The target was an HTH marR-type domain-containing protein from bacteria.

Target sequence: MPSQALATFIRSTFRSVWALELLLLIAGEGARSWSQAELVAALRASELIVARAIEELAAAGLVLIEQDMRVRFGPVSDDLRDMTAMTGALYARSPDKIRRMIVSAGTDGLTAFSDAFRIRKD

Starting minibinder sequence: MIERFFQYYKFKNEEEERRYYKKAARSLIREIFSLANKLEKAIKELIKSKDPDPDLITYILVLILQIMEVTELLIEVLKKLA

Structure prediction before any mutation:
Amino acid sequence: MPSQALATFIRSTFRSVWALELLLLIAGEGARSWSQAELVAALRASELIVARAIEELAAAGLVLIEQDMRVRFGPVSDDLRDMTAMTGALYARSPDKIRRMIVSAGTDGLTAFSDAFRIRKD
Amino acid sequence: MIERFFQYYKFKNEEEERRYYKKAARSLIREIFSLANKLEKAIKELIKSKDPDPDLITYILVLILQIMEVTELLIEVLKKLA
Repeated sequence: MPSQALATFIRSTFRSVWALELLLLIAGEGARSWSQAELVAALRASELIVARAIEELAAAGLVLIEQDMRVRFGPVSDDLRDMTAMTGALYARSPDKIRRMIVSAGTDGLTAFSDAFRIRKD
Repeated sequence: MIERFFQYYKFKNEEEERRYYKKAARSLIREIFSLANKLEKAIKELIKSKDPDPDLITYILVLILQIMEVTELLIEVLKKLA
């Protein structure tokens, strides 16, 4: 069983499996600076999906977007660094458990999906 | 929103920007169909099983979530083209 703190981190940080996999890829080569094209090739996902995942991870304080728009691992605190390491260990051990945690948090995604069809109000 | 911050700070004009978003929309539509095909295969597997693997159920739920995310991005792109 993951700790309650780790479970909260996973549920609040990753809105998609793509964001999770992107973080673990970047954290696994911690000193490496990645271009968006390299990340797109590695994840085999569309450019906009990767760009959205990068923005989400940067907003969570887990990656740094450099001046030339390259991306590297850059947790803003030791706590976030530790949570990332624990997430990676859990994923290696029980990948479907993390996927279920992301899916269960995605109940809010069903609400957001419904709202996205909303007609613009003027 | 996302692409403007990471890839395309330097659209020369509105026509180039629209061309980019049209390409992006087509890419997102293709991804939705790819995910939907995977979902169909997974559901057919589920229907055949008397004792379905919980990992198959998790996979199906992940695909649904992914389709929802790609659809949300597509709607945002279409709003920029309107």

All the structures and binding effects described here came from computation, and none was measured.

The D55Y, L61F mutant was compared with the starting design, our baseline, and its predicted binding was worse. In the binder's second helix, Asp55 had sat near the target's like-charged Asp96, and Leu61 had rested against target Val103. The mutant could not be placed reliably on the target. The aromatic rings may have been too bulky, but there were no new contacts to check.

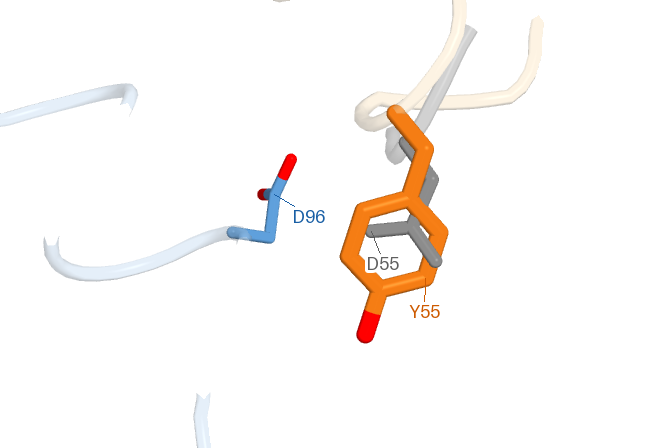
D55Y beside target Asp96, with the old side chain in gray, the new one in orange and target residues in blue. These views use one predicted model apiece and draw its polar contacts as dashes; a bond that most other predictions lack is treated as absent in the text.

Next came M68G with I75N, and this binder was predicted to bind about as strongly as the baseline. Further along the second helix, Met68 had lain against target Gly109, Leu110 and Phe113, and Ile75 against Ala116 and Phe117. Neither replacement kept a lasting contact, and binder Glu31 lost its hydrogen bond to the backbone of target Ser46. That hydrophobic patch apparently contributed little, yet the baseline stayed.

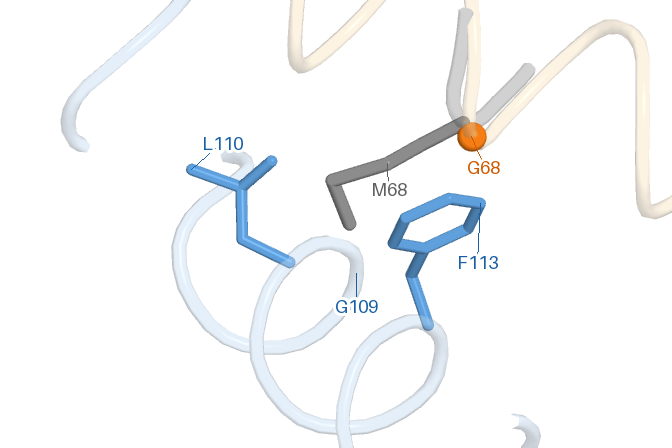
M68G with target Gly109, Leu110 and Phe113.

For T58A with I75L, the prediction was poorer binding. Binder Thr58 had leaned on target Arg100, while Ile75 had met Ala116 and Phe117. No trustworthy complex emerged. Since Ile75 had just seemed dispensable, losing the threonine was the likelier cause, though neither substitution was tested alone.

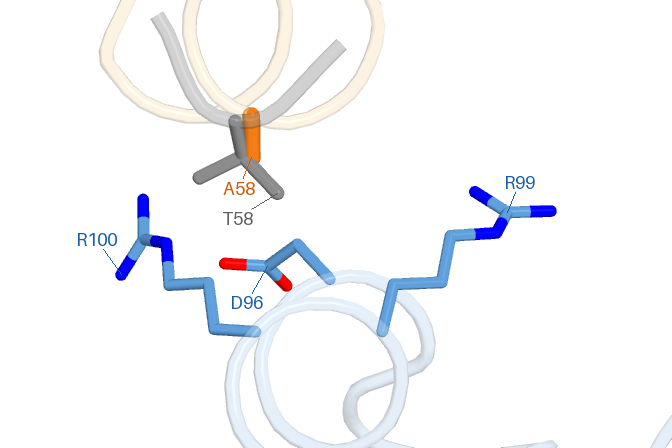
T58A with target Asp96, Arg99 and Arg100.

The E3G, E69G mutant engaged the target less strongly than the baseline in the model. Glu3, in the binder's opening loop, had held no regular contact. Glu69, in the second helix, had hydrogen-bonded to target Ser16 and touched Trp18, though near the negative Glu56. The mutant's placement was uncertain. Glycine removes the side chain and tends to loosen a helix, and either effect could have mattered at position 69.

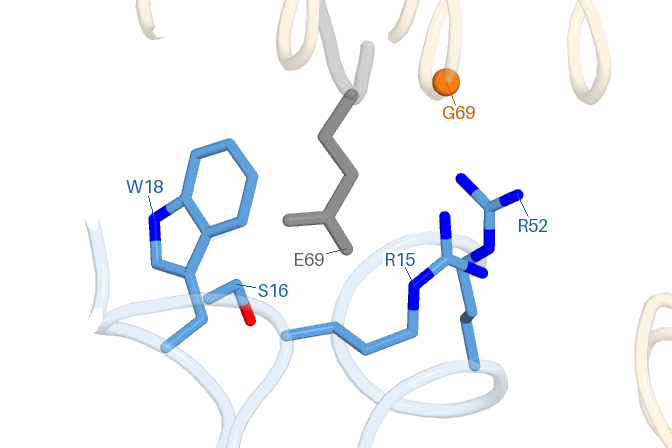
E69G with target Arg15, Ser16, Trp18 and Arg52.

With V62T and E69D, predicted binding worsened, and no dependable pose was found. Binder Val62 had nestled among target Val17, Arg99 and Val103. Threonine brought a hydroxyl to that largely greasy site, while aspartate shortened the side chain that had reached target Ser16. Either could have been responsible.

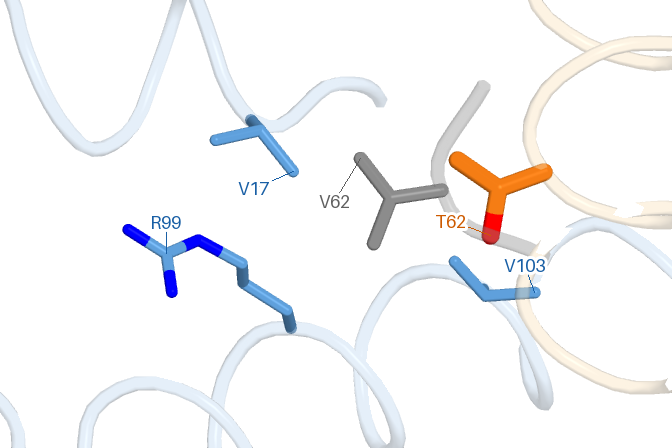
V62T with target Val17, Arg99 and Val103.

The I2Y, Q66A mutant was judged worse than the baseline in predicted binding. Ile2, in the binder's loop, had only grazed target Leu48, whereas Gln66, in the second helix, had lain against target Trp18. Alanine probably left that ring less covered, but the modelled complex was too uncertain to show it.

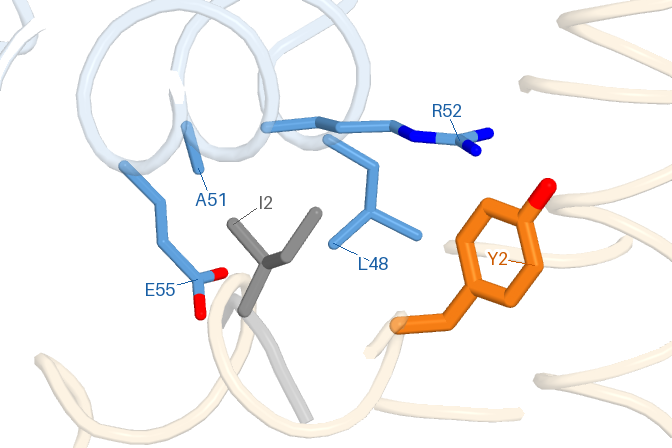
I2Y, laid onto the earlier design's pose, with target Leu48, Ala51, Arg52 and Glu55.

Q7Y with Q66I gave a binder expected to bind more weakly than the baseline, with no reliable position on the target. Gln7, in the binder's loop, had made no lasting contact. Both alanine and the branched, hydrophobic isoleucine had now fared poorly at position 66, suggesting that glutamine suited target Trp18, although each came with a new loop tyrosine.

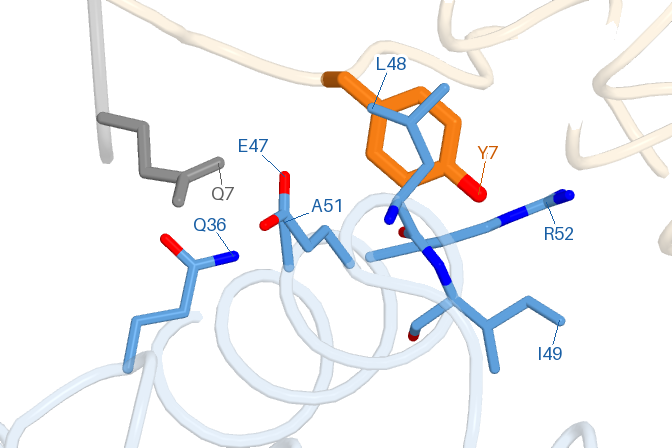
Q7Y, laid onto the earlier design's pose, with target Gln36, Glu47, Leu48, Ile49, Ala51 and Arg52.

For A24Q with L65Q, the prediction was greatly improved binding. In the binder's first helix, Gln24 kept alanine's contact with target Leu48 and added a hydrogen bond to Glu47. In the second, Gln65 stayed against target Val103 but gave up leucine's contact with Ile102. Elsewhere, binder Glu31 reached target Ala45, binder Glu69 met Ile49, and binder Glu72 formed a salt bridge with Arg15. Glutamine can cover a hydrophobic neighbour while offering a polar tip, which may have suited these sites. The pair shared the credit, and this mutant became the baseline.

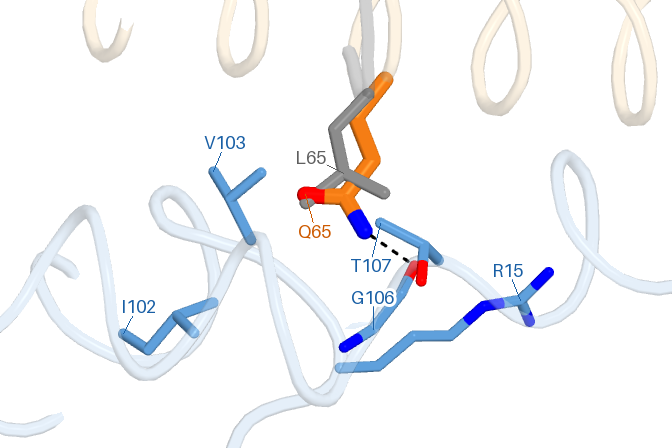
L65Q with target Arg15, Ile102, Val103, Gly106 and Thr107.

The I2D, L61A mutant engaged the target about as strongly as the new baseline in the model. Neither residue at binder position 2 held on to the target, and Ala61 merely brushed target Val103, where leucine had made fuller contact. That contact seemed to matter little. Neither substitution was kept.

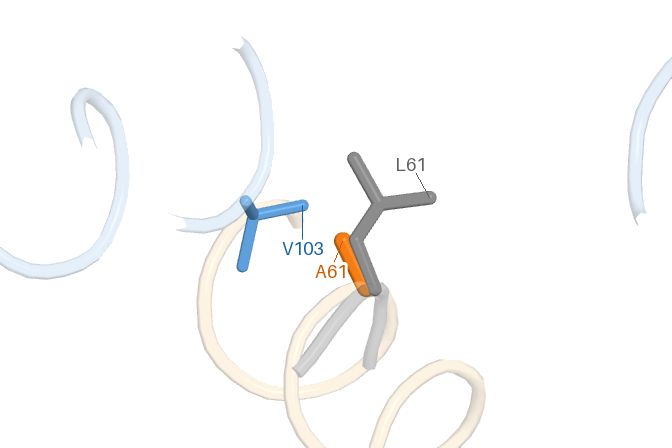
L61A beside target Val103.

With D55E and I64P, predicted binding worsened. Binder Asp55 had by now formed a salt bridge with target Arg100. Glutamate lost it while remaining near the negative Asp96. Position 64 made no regular target contact either way, but proline disrupts helices, which might explain why binder Leu61 left target Val103 and Glu69 left Ile49.

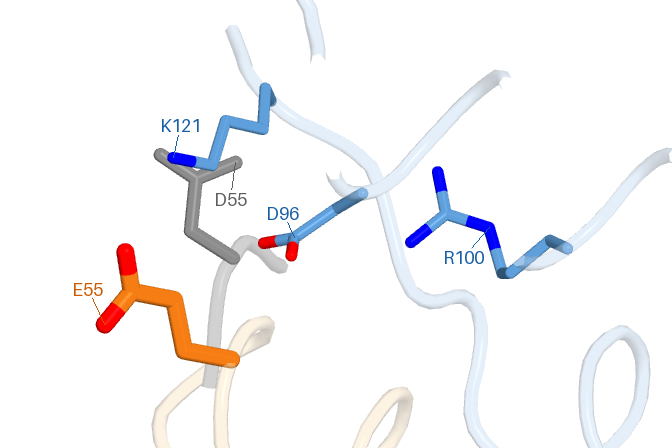
D55E with target Asp96, Arg100 and Lys121.

The L28I, P54E mutant was judged worse in predicted binding. In the binder's first helix, Leu28 had skimmed target Ser46 and Leu48, and isoleucine skimmed only Ser46. In the second, Glu54 made a salt bridge with target Arg100, which proline had hardly reached. That looked favorable, so the contacts did not readily explain the decline.

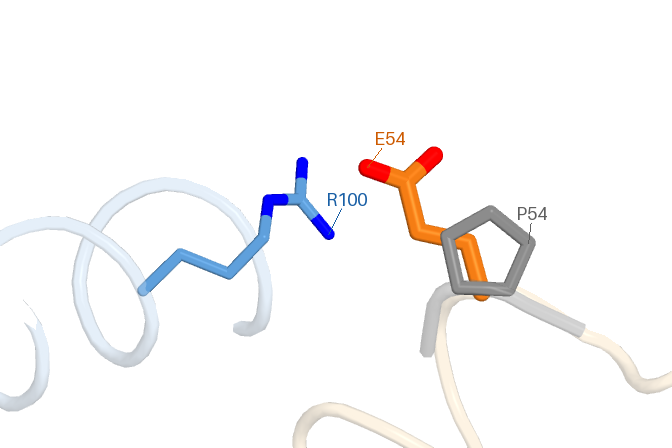
P54E beside target Arg100.

E31Q with D55S gave a binder predicted to bind more strongly than the baseline. In the first helix, Gln31 kept glutamate's contact with target Ala45 and its hydrogen bonds to Ser46, and also reached Trp18. Binder Ser55 gave up the salt bridge with target Arg100 but hydrogen-bonded to Asp96, replacing a like-charge encounter. Binder Glu69 also no longer sat close to target Glu56. Less repulsion plausibly helped, and both substitutions were carried forward.

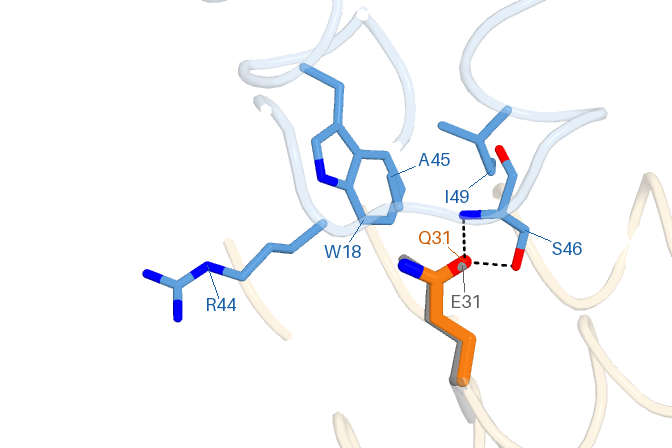
E31Q with target Trp18, Arg44, Ala45, Ser46 and Ile49.

For M1A with L73Y, the prediction was poorer binding. The binder's first residue had no stable contact in either form. Leu73, in the second helix, had fitted against target Leu48, Ile49 and Arg52. Tyrosine lost Leu48, and neighbouring Glu72 lost its salt bridge with target Arg52, hinting that the ring fitted less well.

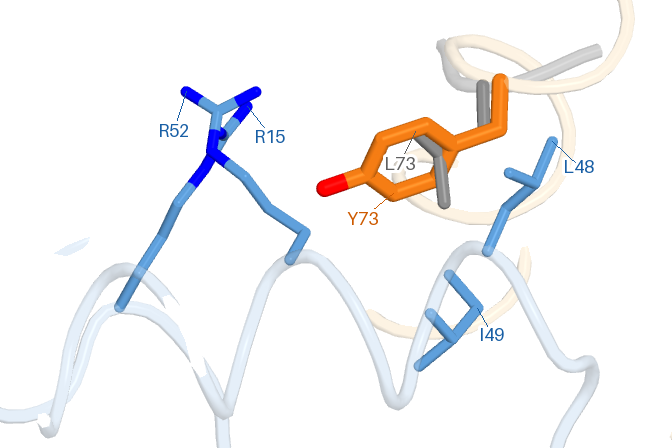
L73Y with target Arg15, Leu48, Ile49 and Arg52.

The F5N, T58Q mutant engaged the target far less strongly than the baseline in the model. The binder's loop residue Phe5 had lain against target Gln36 and Met69, while asparagine only grazed Met69. Binder Thr58 had touched target Asp96 and Arg100 and hydrogen-bonded to the arginine, whereas glutamine simply leaned on Arg100. Both sites lost contacts, so the blame could not be divided.

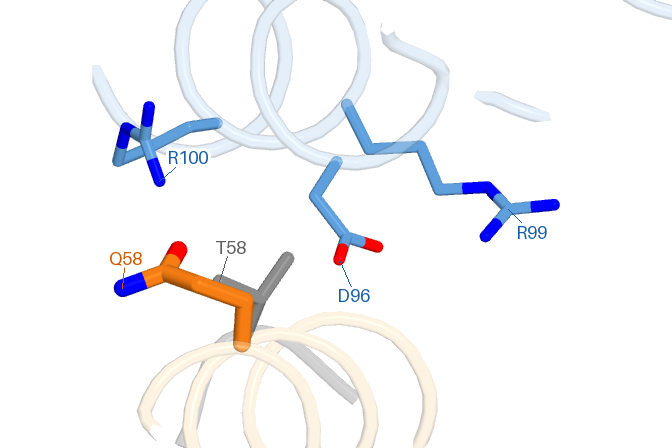
T58Q with target Asp96, Arg99 and Arg100.

With S27D and V70A, predicted binding improved. In the first helix, Ser27 had scarcely met target Ser46. Aspartate settled against it and hydrogen-bonded to the backbone of Glu47, despite their like charges. A new salt bridge from binder Lys23 to Glu47 may have offset that repulsion. In the second helix, Ala70 gave up valine's contact with target Trp18 and most of that with Ile49. Binder Leu28 and Gln31 now reached Ile49, perhaps using the freed space, although Glu69 left it and Gln31 lost its hydrogen bond to the Ser46 side chain. This mutant became the baseline.

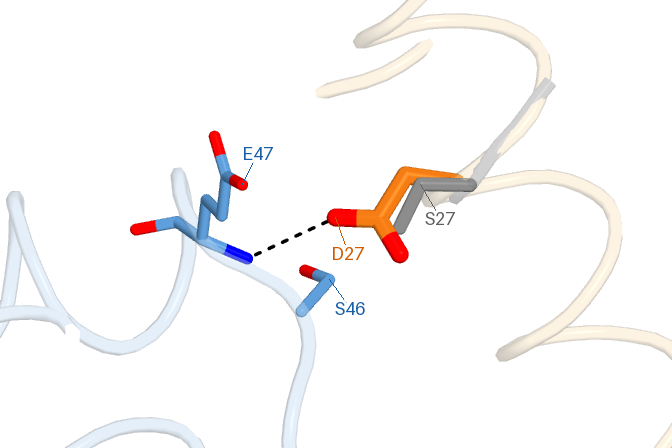
S27D with target Ser46 and Glu47.

The K48E, P54E mutant was judged equivalent to the baseline in predicted binding and was not kept. Binder position 48, in the first helix, stayed clear of the target. Unlike proline, Glu54 formed a salt bridge and a backbone hydrogen bond with target Arg100. Once again that pairing brought no evident gain, perhaps because exposed charges are already well satisfied by water.

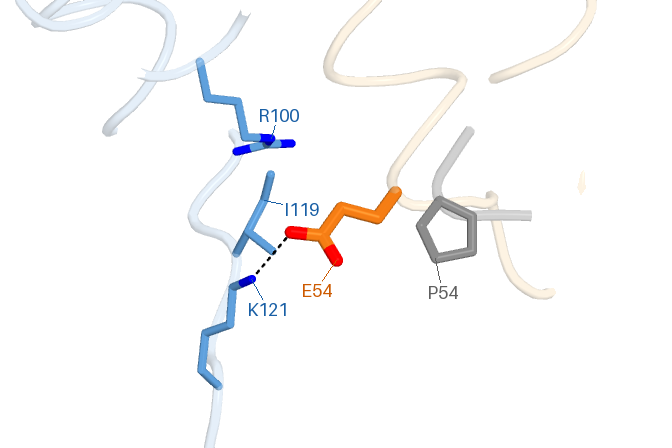
P54E with target Arg100, Ile119 and Lys121.

F33E with E69V gave a binder expected to bind about as strongly as the baseline, which stayed in place. Position 33, in the first helix, had no lasting target contact either way. Val69 kept target Trp18 but lost glutamate's contacts with Arg15, Ser16 and Arg52. Binder Asp27 and Glu72 also lost interactions. In possible compensation, binder Glu76 paired with target Arg52, and binder Gln65 hydrogen-bonded to the backbone of Val17. Glutamate at position 69 thus appeared replaceable here, despite the earlier results with glycine and aspartate.

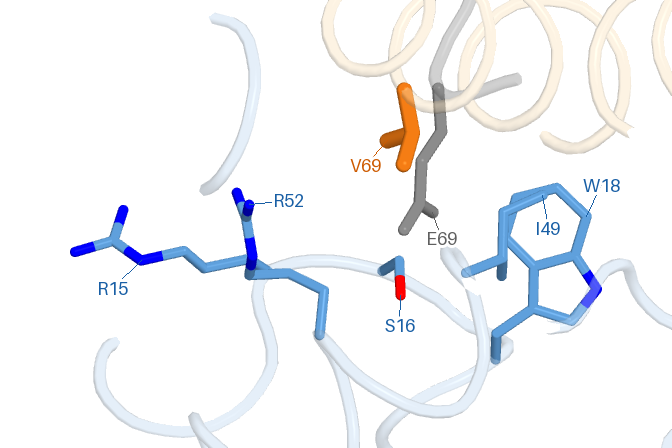
E69V with target Arg15, Ser16, Trp18, Ile49 and Arg52.

For L28M with L73Y, the prediction was much poorer binding. Binder Met28 added target Leu48 to leucine's contact with Ile49, and Tyr73 kept Leu48, Ile49 and Arg52. However, binder Gln24 left target Leu48, and binder Asp27 lost Ser46 and the Glu47 backbone. New contacts from binder Ile57 and Ile60 to target Phe113, Phe117 and Ile119 did not make up the difference. The altered side chains may have pushed the first helix out of place.

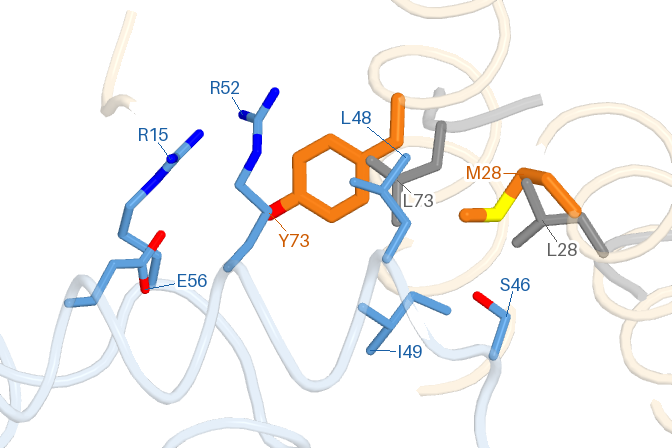
L73Y and L28M with target Arg15, Ser46, Leu48, Ile49, Arg52 and Glu56.

The best design overall carried A24Q, S27D, E31Q, D55S, L65Q and V70A. Its modelled interface was confident, and it was predicted to bind far better than the starting design.

Final sequence: MIERFFQYYKFKNEEEERRYYKKQARDLIRQIFSLANKLEKAIKELIKSKDPDPSLITYILVLIQQIMEATELLIEVLKKLA

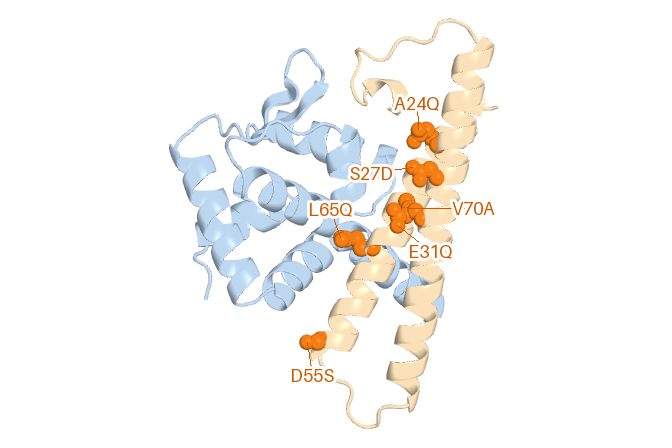
The whole final complex, with the target in pale blue, the binder in pale orange and the side chains that differ from the start as orange spheres.

So what did this target want? With the caution that every substitution came in a pair, the predictions favored polar side chains along the binder's first helix, facing the target from Ala45 to Ile49. Gln24 reached the Glu47 side chain, Asp27 and Gln31 hydrogen-bonded to the backbone, and Lys23 supplied a complementary charge. Around target Leu48 and Ile49, they favored leucines at binder positions 28 and 73 and accommodated a small alanine at 70.

On the second helix, they favored small hydroxyl-bearing residues, Ser55 and Thr58, near target Asp96 and Arg100, with Val62 against target Val17, Gln65 against Val103 and Gln66 against Trp18. Binder Glu69 and Glu72 paired with target Arg52, though valine could stand in at 69.

The predictions argued against tyrosine at 73, an acid at 55 facing target Asp96, proline within the second helix, and replacing Thr58 or Gln66. They showed little reward for a salt bridge from position 54 or for the hydrophobic contacts of binder Leu61, Met68 and Ile75.